Student: What is the target, and how does the starting design sit on it? Here are the sequences.

Target: MNRTDKALACFENFNCCQAVLTAFNKEIGLTEAYCLKLGAGFGGGMNCGETCGAVTGAYMVLGLSKAYATPTPESKIKMKEDTLHFNRLFREKQGSLLCKELLGVNVSLPEGRAFAQENYLFETRCPHFIASACRILDQLLDAQKKGA

Starting design: NDEEEEKKEILEKLEKYLNAALKIFKYDKKNNDDKDKILEDLEYYKELGELLKRLYINKAKKKFGGKSGKLIKAIKKIYKEFLEEAEKIEKEN

Modelled complex:
Amino acid sequence: MNRTDKALACFENFNCCQAVLTAFNKEIGLTEAYCLKLGAGFGGGMNCGETCGAVTGAYMVLGLSKAYATPTPESKIKMKEDTLHFNRLFREKQGSLLCKELLGVNVSLPEGRAFAQENYLFETRCPHFIASACRILDQLLDAQKKGA
Amino acid sequence: NDEEEEKKEILEKLEKYLNAALKIFKYDKKNNDDKDKILEDLEYYKELGELLKRLYINKAKKKFGGKSGKLIKAIKKIYKEFLEEAEKIEKEN
Repeated sequence: MNRTDKALACFENFNCCQAVLTAFNKEIGLTEAYCLKLGAGFGGGMNCGETCGAVTGAYMVLGLSKAYATPTPESKIKMKEDTLHFNRLFREKQGSLLCKELLGVNVSLPEGRAFAQENYLFETRCPHFIASACRILDQLLDAQKKGA
Repeated sequence: NDEEEEKKEILEKLEKYLNAALKIFKYDKKNNDDKDKILEDLEYYKELGELLKRLYINKAKKKFGGKSGKLIKAIKKIYKEFLEEAEKIEKEN
């Protein structure tokens, strides 16, 4: 089962952040259970329609895979550059980083959630966001291995 | 029986979601006259269809094992019809 398929299977019962984190659990050295706990609060754009859970999950994968323990200017710049690189690639494919912009409604509000449910936006949009996050992460993590 | 009803429900959900995607694509095309953007949208929805097809094939295998063959064929047929309809939408004036 490829990485995107693993994430989408998780997404059936869990949020986008949990799905992306869990798909990379081996690369970040965490159990699936810990990934689910870490990502639990990031659905629905952190329950406020803001940054998409697939994006915040990707940030956590990047941070955990690079193991920045010492706060030097060099390590801060590198993490910022990797985050900005992810953001650029994700925006190019999806048009935004924000759940409410990606779905066109704020699902943290009752009206927005009802609209998204009635129009199957979680089923017709979020799989593509998750797939994009997984593909971009694979690209960025593979470049890291080659550069090491 | 319960097994046949479960298989029917799986197919109905897949059709429902793919039809919803086609409605969104048709709406997006109606409100956009940039041909490059419409072609990008077509590829977006074709990729979504492929993701959902794989998800539903994996569900069928997990749920029914070696008895999933007819269901998998039906899933693939629904996906093929979705691709054909998406391309028709792109080509309509």

Tutor: The target is a probable redox protein of the C_GCAxxG_C_C family from Mangrovibacterium, and the design is a 93-residue minibinder. All structures and binding changes here are a computational model's predictions, not observations.

The binder lays two helices against a mostly helical surface. On the first, Lys16, Tyr17 and Ala20 gather around target Tyr120, with Tyr17 also reaching Glu123 and Ala21 resting on Thr124.

On the second, binder Tyr44 hydrogen-bonds to target Gln94 and leans on His128. Binder Glu47 forms salt bridges with Lys93 and Arg135 and hydrogen-bonds to His128. Binder Leu48 covers target Thr124 and Pro127, Leu51 meets Leu8 and Ala131, and Leu55 meets Leu8 and Glu12. Finally, binder Arg54 and Lys59 pair with target Asp5 and Glu12, respectively.

Student: Taking the best design so far as the parent sequence, what does the binder mutation Tyr27Phe do?

Tutor: It is predicted to be tolerated, with essentially no change. Neither ring makes lasting contact with the target from this first-helix position, so the hydroxyl probably matters little. Binder Ile24 picks up target Thr124 and Leu55 picks up Ala9, without evident benefit. The parent sequence stays.

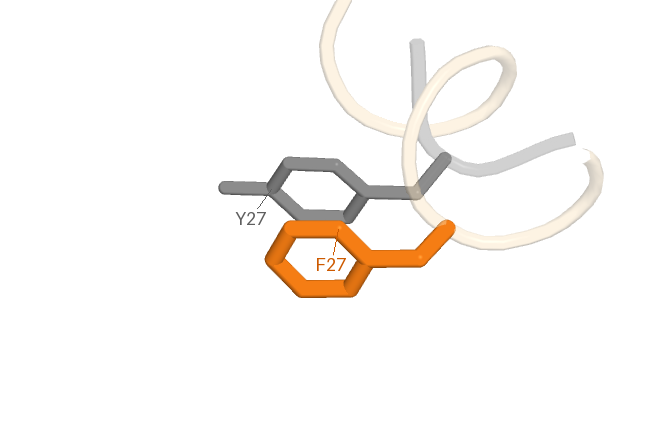
Tyr27Phe, with no target residue near enough to draw; close-ups show the old side chain in gray, the new in orange and target residues in blue. The close-ups each come from a single predicted structure, whose polar contacts are dashed; some don't hold up in repeat predictions, and the text doesn't count them.

Student: What about Glu47Ser+Leu52Met+Arg54Glu?

Tutor: This candidate is predicted to be severely damaging, and has no reliable placement on the target. Serine lacks the charge and reach that link binder Glu47 to target Lys93 and Arg135, while Glu54 would bring a negative charge toward target Asp5. Binder Leu52 only grazes target Glu123. The charge changes are plausible culprits, but their effects cannot be separated.

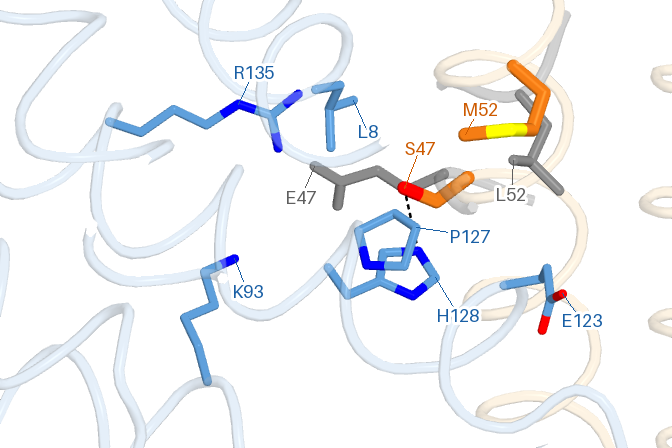
Glu47Ser and Leu52Met, with target Leu8, Lys93, Glu123, Pro127, His128 and Arg135.

Student: And Leu52Asn+Leu55Asn?

Tutor: The pair is predicted to be very harmful, leaving the binding arrangement uncertain. Binder Leu55 normally lies against target Leu8 and Glu12, with Leu52 at the interface's edge. Asparagine is polar and a poor helix former, so these mutations may both remove hydrophobic surface and weaken the second helix.

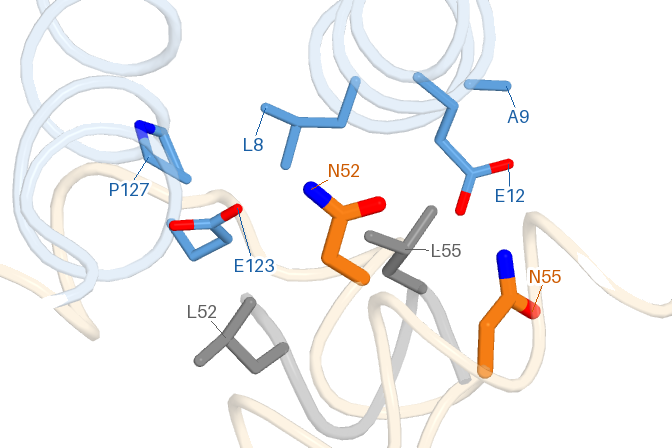
Leu55Asn and Leu52Asn laid onto the parent sequence's pose, with target Leu8, Ala9, Glu12, Glu123 and Pro127.

Student: How does Lys16Met fare?

Tutor: It is predicted to be harmful. Methionine lies against target Tyr120 just as lysine does, so the contacts do not explain the loss. Lysine's charged tip may suit this spot better, but that is only an inference.

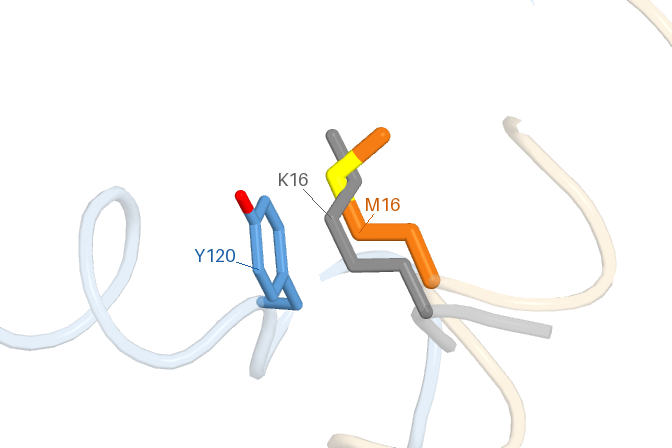
Lys16Met beside target Tyr120.

Student: What happens with Glu47Ala+Arg54Lys?

Tutor: Together they are predicted to be highly damaging, and no dependable complex emerges. Binder Ala47 cannot replace glutamate's bonds to target Lys93, Arg135 and His128. Lys54 keeps a positive charge for target Asp5, though with a different hydrogen-bonding geometry. Losing the glutamate looks the more drastic change, but it is not isolated here.

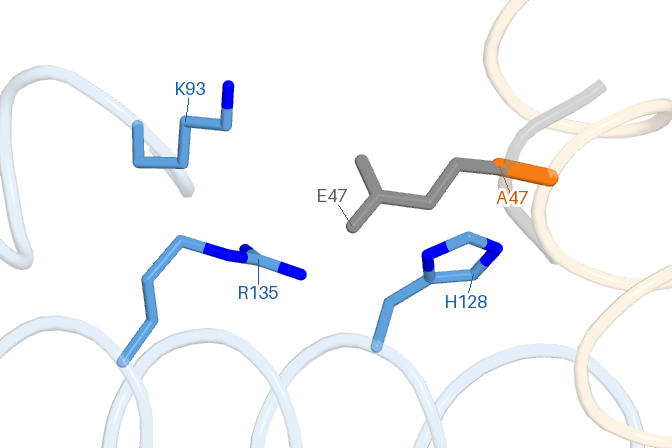
Glu47Ala, with target Lys93, His128 and Arg135.

Student: What of Tyr17Asn+Tyr44Phe?

Tutor: This combination is predicted to be very harmful, with no trustworthy pose. Binder position 17 gives up the ring that meets target Tyr120 and Glu123, while position 44 loses the hydroxyl available to target Gln94. Both interface helices change at once, so neither mutation can take the blame alone.

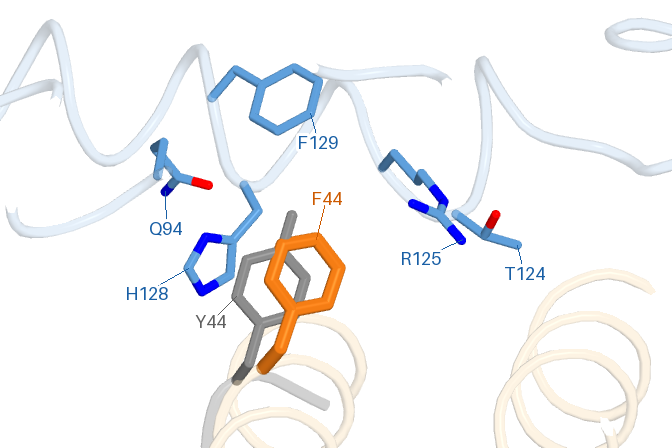
Tyr44Phe, with target Gln94, Thr124, Arg125, His128 and Phe129.

Student: And Tyr17Phe+Ala21Phe+Glu47Asp?

Tutor: The set is predicted to be severely damaging, and where the binder would sit becomes unclear. Binder Phe21 puts a large ring where a methyl group meets target Thr124, which could cause crowding. Asp47 keeps its charge but may fall short of target Lys93 and Arg135. Phe17 also drops a hydroxyl near target Tyr120 and Glu123. Any of these could contribute.

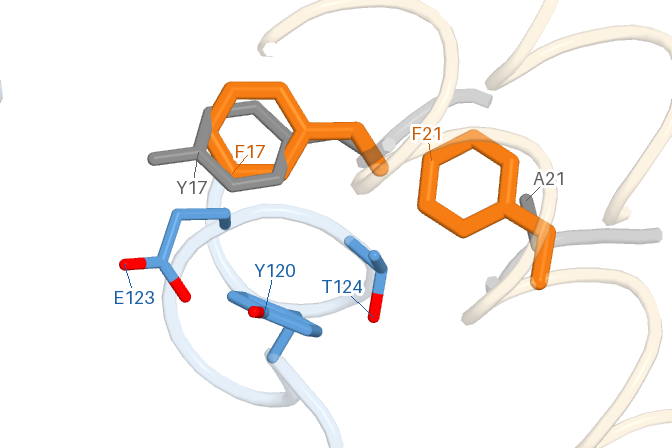
Tyr17Phe and Ala21Phe, with target Tyr120, Glu123 and Thr124.

Student: What does Tyr17Phe+Tyr44Phe+Leu52Phe give?

Tutor: It is predicted to be highly harmful, again without a credible docked arrangement. Binder positions 17 and 44 keep their rings but lose their hydroxyls, and position 52 gains bulk beside target Glu123. Every candidate altering Tyr17 has fared badly, though always with other mutations present.

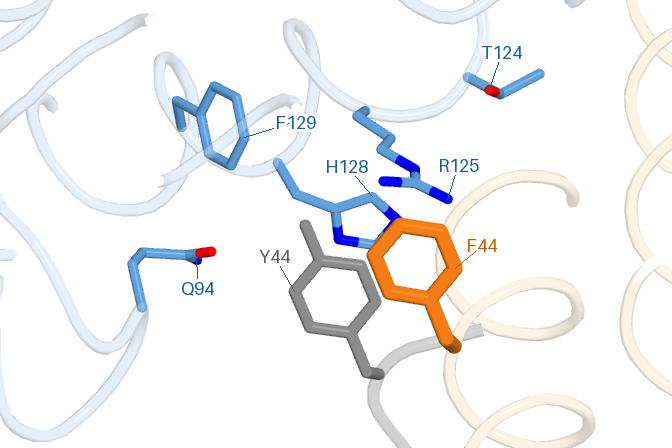
Tyr44Phe, drawn with target Gln94, Thr124, Arg125, His128 and Phe129.

Student: How about Tyr44Glu+Glu47Gln?

Tutor: These mutations are predicted to be very damaging, and the complex cannot be placed with confidence. Binder position 44 loses its aromatic surface against target His128, while neutral Gln47 cannot form salt bridges with Lys93 and Arg135. Moving the negative charge one helical turn along apparently does not compensate.

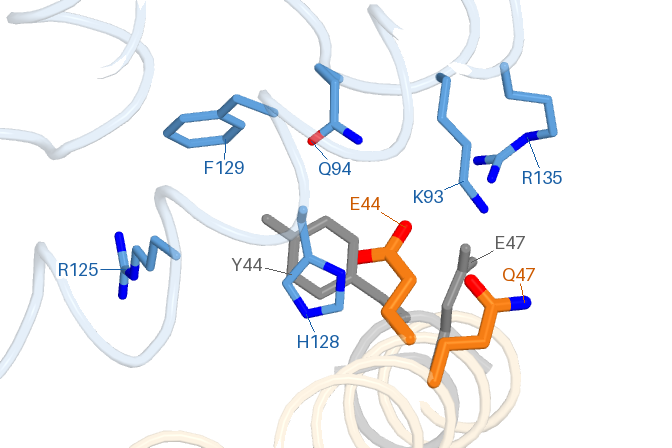
Tyr44Glu and Glu47Gln, with target Lys93, Gln94, Arg125, His128, Phe129 and Arg135.

Student: What is the outcome for Leu48Val+Leu83Val?

Tutor: This candidate is predicted to be advantageous and becomes the parent sequence. Binder Val48 keeps target Thr124 but exchanges Pro127 for His128. Binder Leu51 takes over Pro127, and Leu55 gains Ala9. The shorter side chain may let the helix settle more snugly. Position 83, on the third helix, has no lasting target contact, though an indirect contribution remains possible.

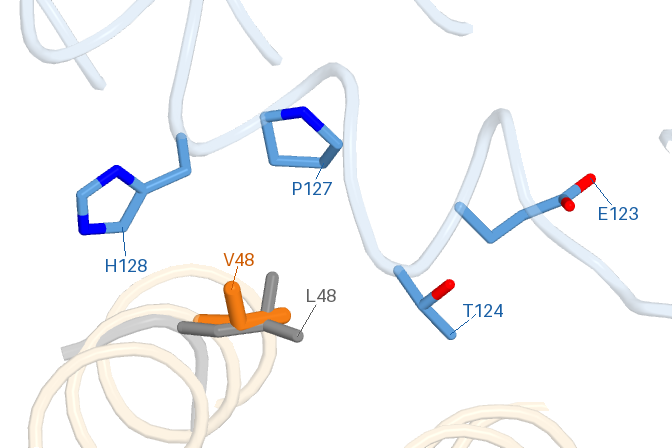
Leu48Val, with target Glu123, Thr124, Pro127 and His128.

Student: And Lys67Arg?

Tutor: It is predicted to be harmless, making no appreciable difference. This binder loop position keeps its positive charge and stays clear of the target either way. The mutation is not carried forward.

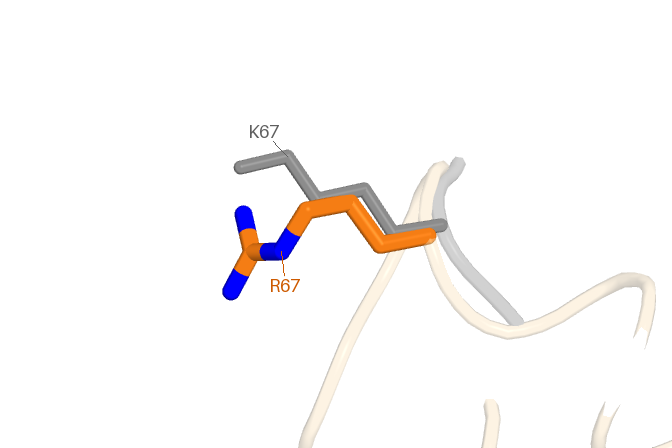
Lys67Arg, with no target residue close enough to draw.

Student: What about Lys8Gln+Asp28Asn+Glu90Ala?

Tutor: The trio is predicted to be helpful, and all three enter the parent sequence. Each removes a charge from a binder position that does not engage the target. Elsewhere, binder Tyr44 lies more closely against target Gln94, Leu51 trades Pro127 for His128, and Leu55 loses Ala9. These shifts do not clearly explain the gain, which could come from the binder's own fold or charge distribution.

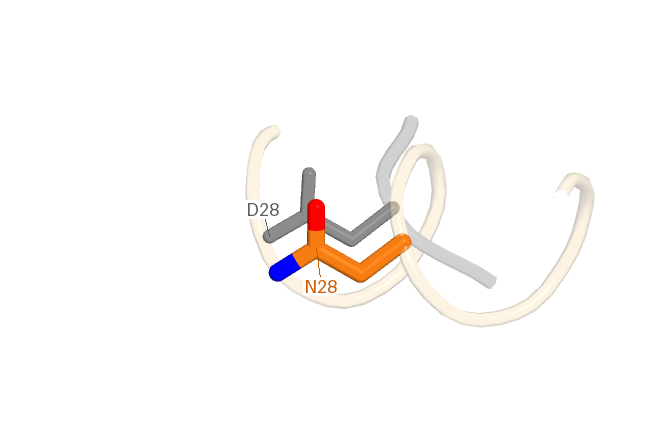
Asp28Asn, with no target residue within drawing range.

Student: What does Tyr44Phe do by itself?

Tutor: It is predicted to be strongly advantageous, giving a new parent sequence. Binder Tyr44 hydrogen-bonds to target Gln94 and touches His128, whereas Phe44 leaves Gln94 and nestles among Arg125, His128 and Phe129. Binder Tyr45 gains target Thr124, Glu47 recovers its salt bridge to Arg135, and Leu51 returns from His128 to Pro127.

Without the hydroxyl, the ring seems free to take a better hydrophobic seat. The earlier candidates containing Phe44 may therefore have suffered from their other mutations, or from their different parent sequence.

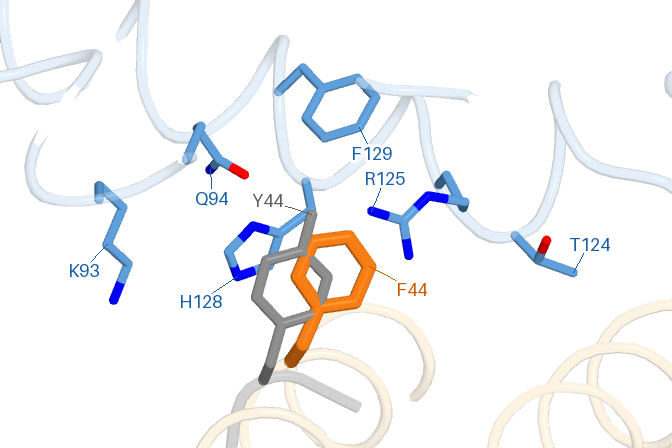
Tyr44Phe, with target Lys93, Gln94, Thr124, Arg125, His128 and Phe129.

Student: What happens with Val48Leu?

Tutor: The reversal is predicted to be damaging, so valine stays. Binder Leu48 reaches target Pro127 again in place of His128, and binder Tyr45 loses Thr124. This isolates position 48 and supports the idea that the smaller residue fits better here.

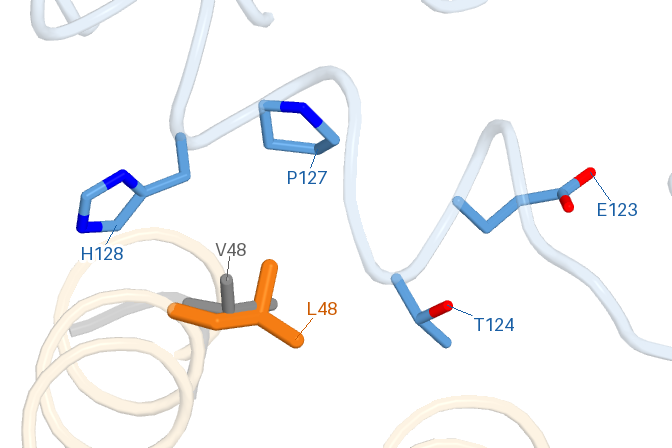
Val48Leu, with target Glu123, Thr124, Pro127 and His128.

Student: And Ala20Ile+Leu52Tyr?

Tutor: The pair is predicted to be harmful. Binder Ile20 adds target Thr124 to its Tyr120 contact, and Tyr52 lies against Glu123 and Pro127 while hydrogen-bonding to the Glu123 backbone. Binder Lys16 and Asn58 gain hydrogen bonds to target Tyr120 and Asp5, respectively, but Ala21 loses Thr124. Despite the added contacts, the extra bulk may disturb how the helices sit.

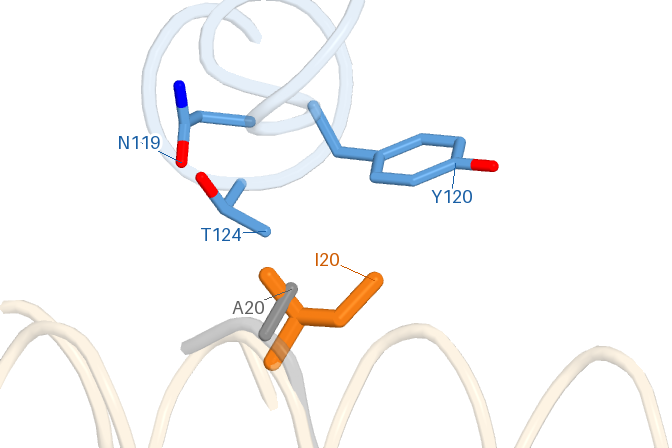
Ala20Ile, with target Asn119, Tyr120 and Thr124.

Student: How does Lys16Arg+Arg54His turn out?

Tutor: It is predicted to be severely damaging. Binder Arg16 still meets target Tyr120, but the shorter, mostly neutral His54 offers target Asp5 a hydrogen bond in place of a salt bridge. Binder Asn58 also bonds to Asp5, while Ala21 and Tyr45 lose target Thr124 and Glu47 loses Arg135. That suggests a shift across the interface, which either mutation could drive.

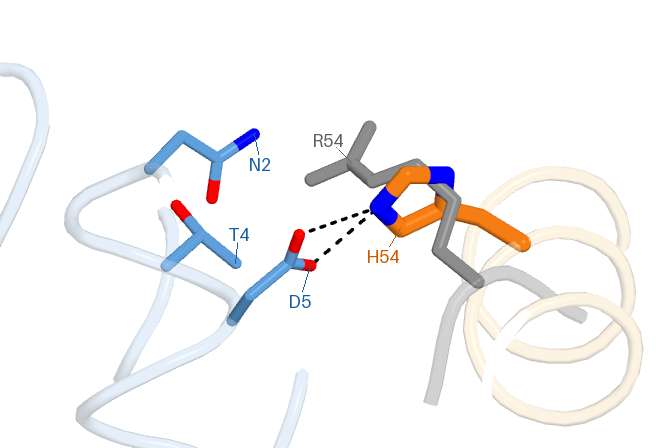
Arg54His, with target Asn2, Thr4 and Asp5.

Student: What about Leu52Phe alone?

Tutor: It is predicted to be harmful. The ring presses against target Glu123, which leucine only brushes. Binder Ile24 gains target Leu121 and Asn58 bonds to Asp5, but Tyr45 loses Thr124 and Glu47 loses Arg135. As may happen with Tyr52, a bulky edge residue seems to nudge the binder away from more useful contacts.

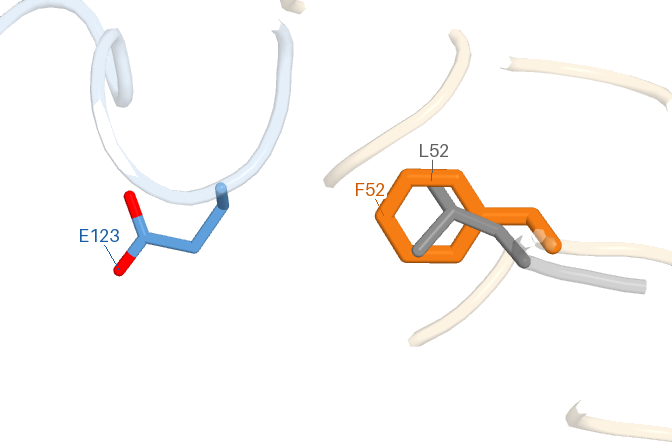
Leu52Phe beside target Glu123.

Student: And Glu47Leu?

Tutor: This mutation is predicted to be damaging. Binder Leu47 still touches target His128, but the hydrogen bond to it disappears, as do the salt bridges to Lys93 and Arg135. Binder Leu51 also loses target Ala131. Hydrophobic contact appears unable to replace a negative charge beside these basic residues.

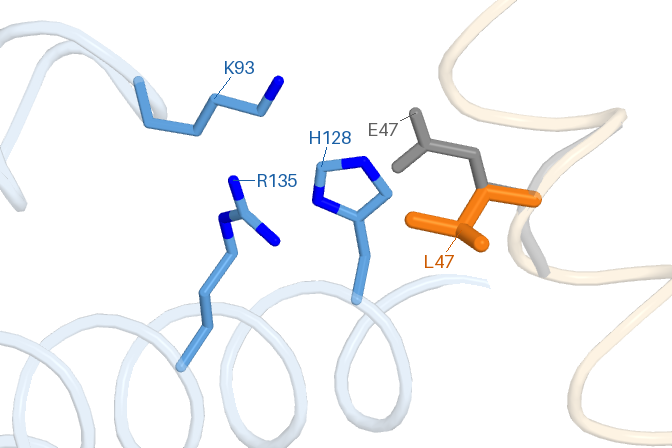
Glu47Leu, with target Lys93, His128 and Arg135.

Student: Which design comes out best overall?

Tutor: The one carrying Lys8Gln+Asp28Asn+Tyr44Phe+Leu48Val+Leu83Val+Glu90Ala. It is predicted to bind far better than the starting design, with a confidently modelled interface.

Final design: NDEEEEKQEILEKLEKYLNAALKIFKYNKKNNDDKDKILEDLEFYKEVGELLKRLYINKAKKKFGGKSGKLIKAIKKIYKEFVEEAEKIAKEN

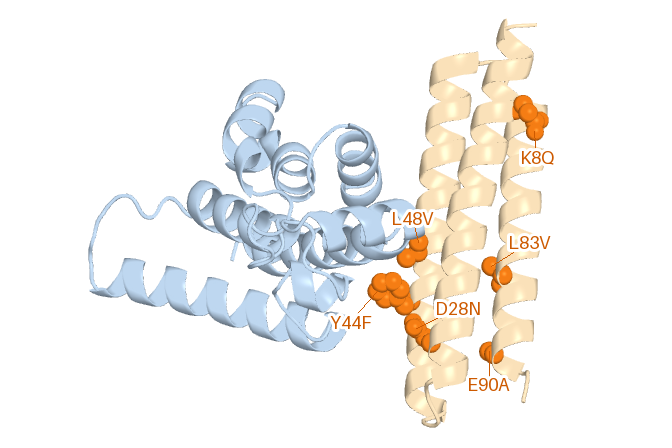
The whole final complex, with the target pale blue, the binder pale orange and side chains that differ from the start as orange spheres.

Student: So what does this target want from a binder?

Tutor: The predictions favor a closely fitted hydrophobic center flanked by complementary charges. The clearest preferences lie on the binder's second helix. Position 44 suits phenylalanine, against target Arg125, His128 and Phe129. Position 47 suits glutamate, reaching Lys93, Arg135 and His128. Position 48 suits valine over leucine, against Thr124 and His128.

Around these, binder Tyr45 touches target Thr124 and hydrogen-bonds to Arg125, Leu51 covers Leu8, Pro127 and Ala131, and Leu55 meets Ala9 and Glu12. Binder Arg54 and Lys59 supply positive charges for target Asp5 and Glu12. On the first helix, the best design keeps Lys16, Tyr17 and small alanines at 20 and 21, facing target Tyr120 and Thr124. Apart from Lys16, none of these is varied alone, so their requirements are less certain.

The predictions argue against removing the charge at 47, putting methionine at 16 or placing an aromatic ring at 52. More tentatively, they disfavor bulk at 20 and 21, polar replacements for Leu52 and Leu55, and replacing Arg54. Extra contacts appear useful only when they leave the central fit and its salt bridges intact.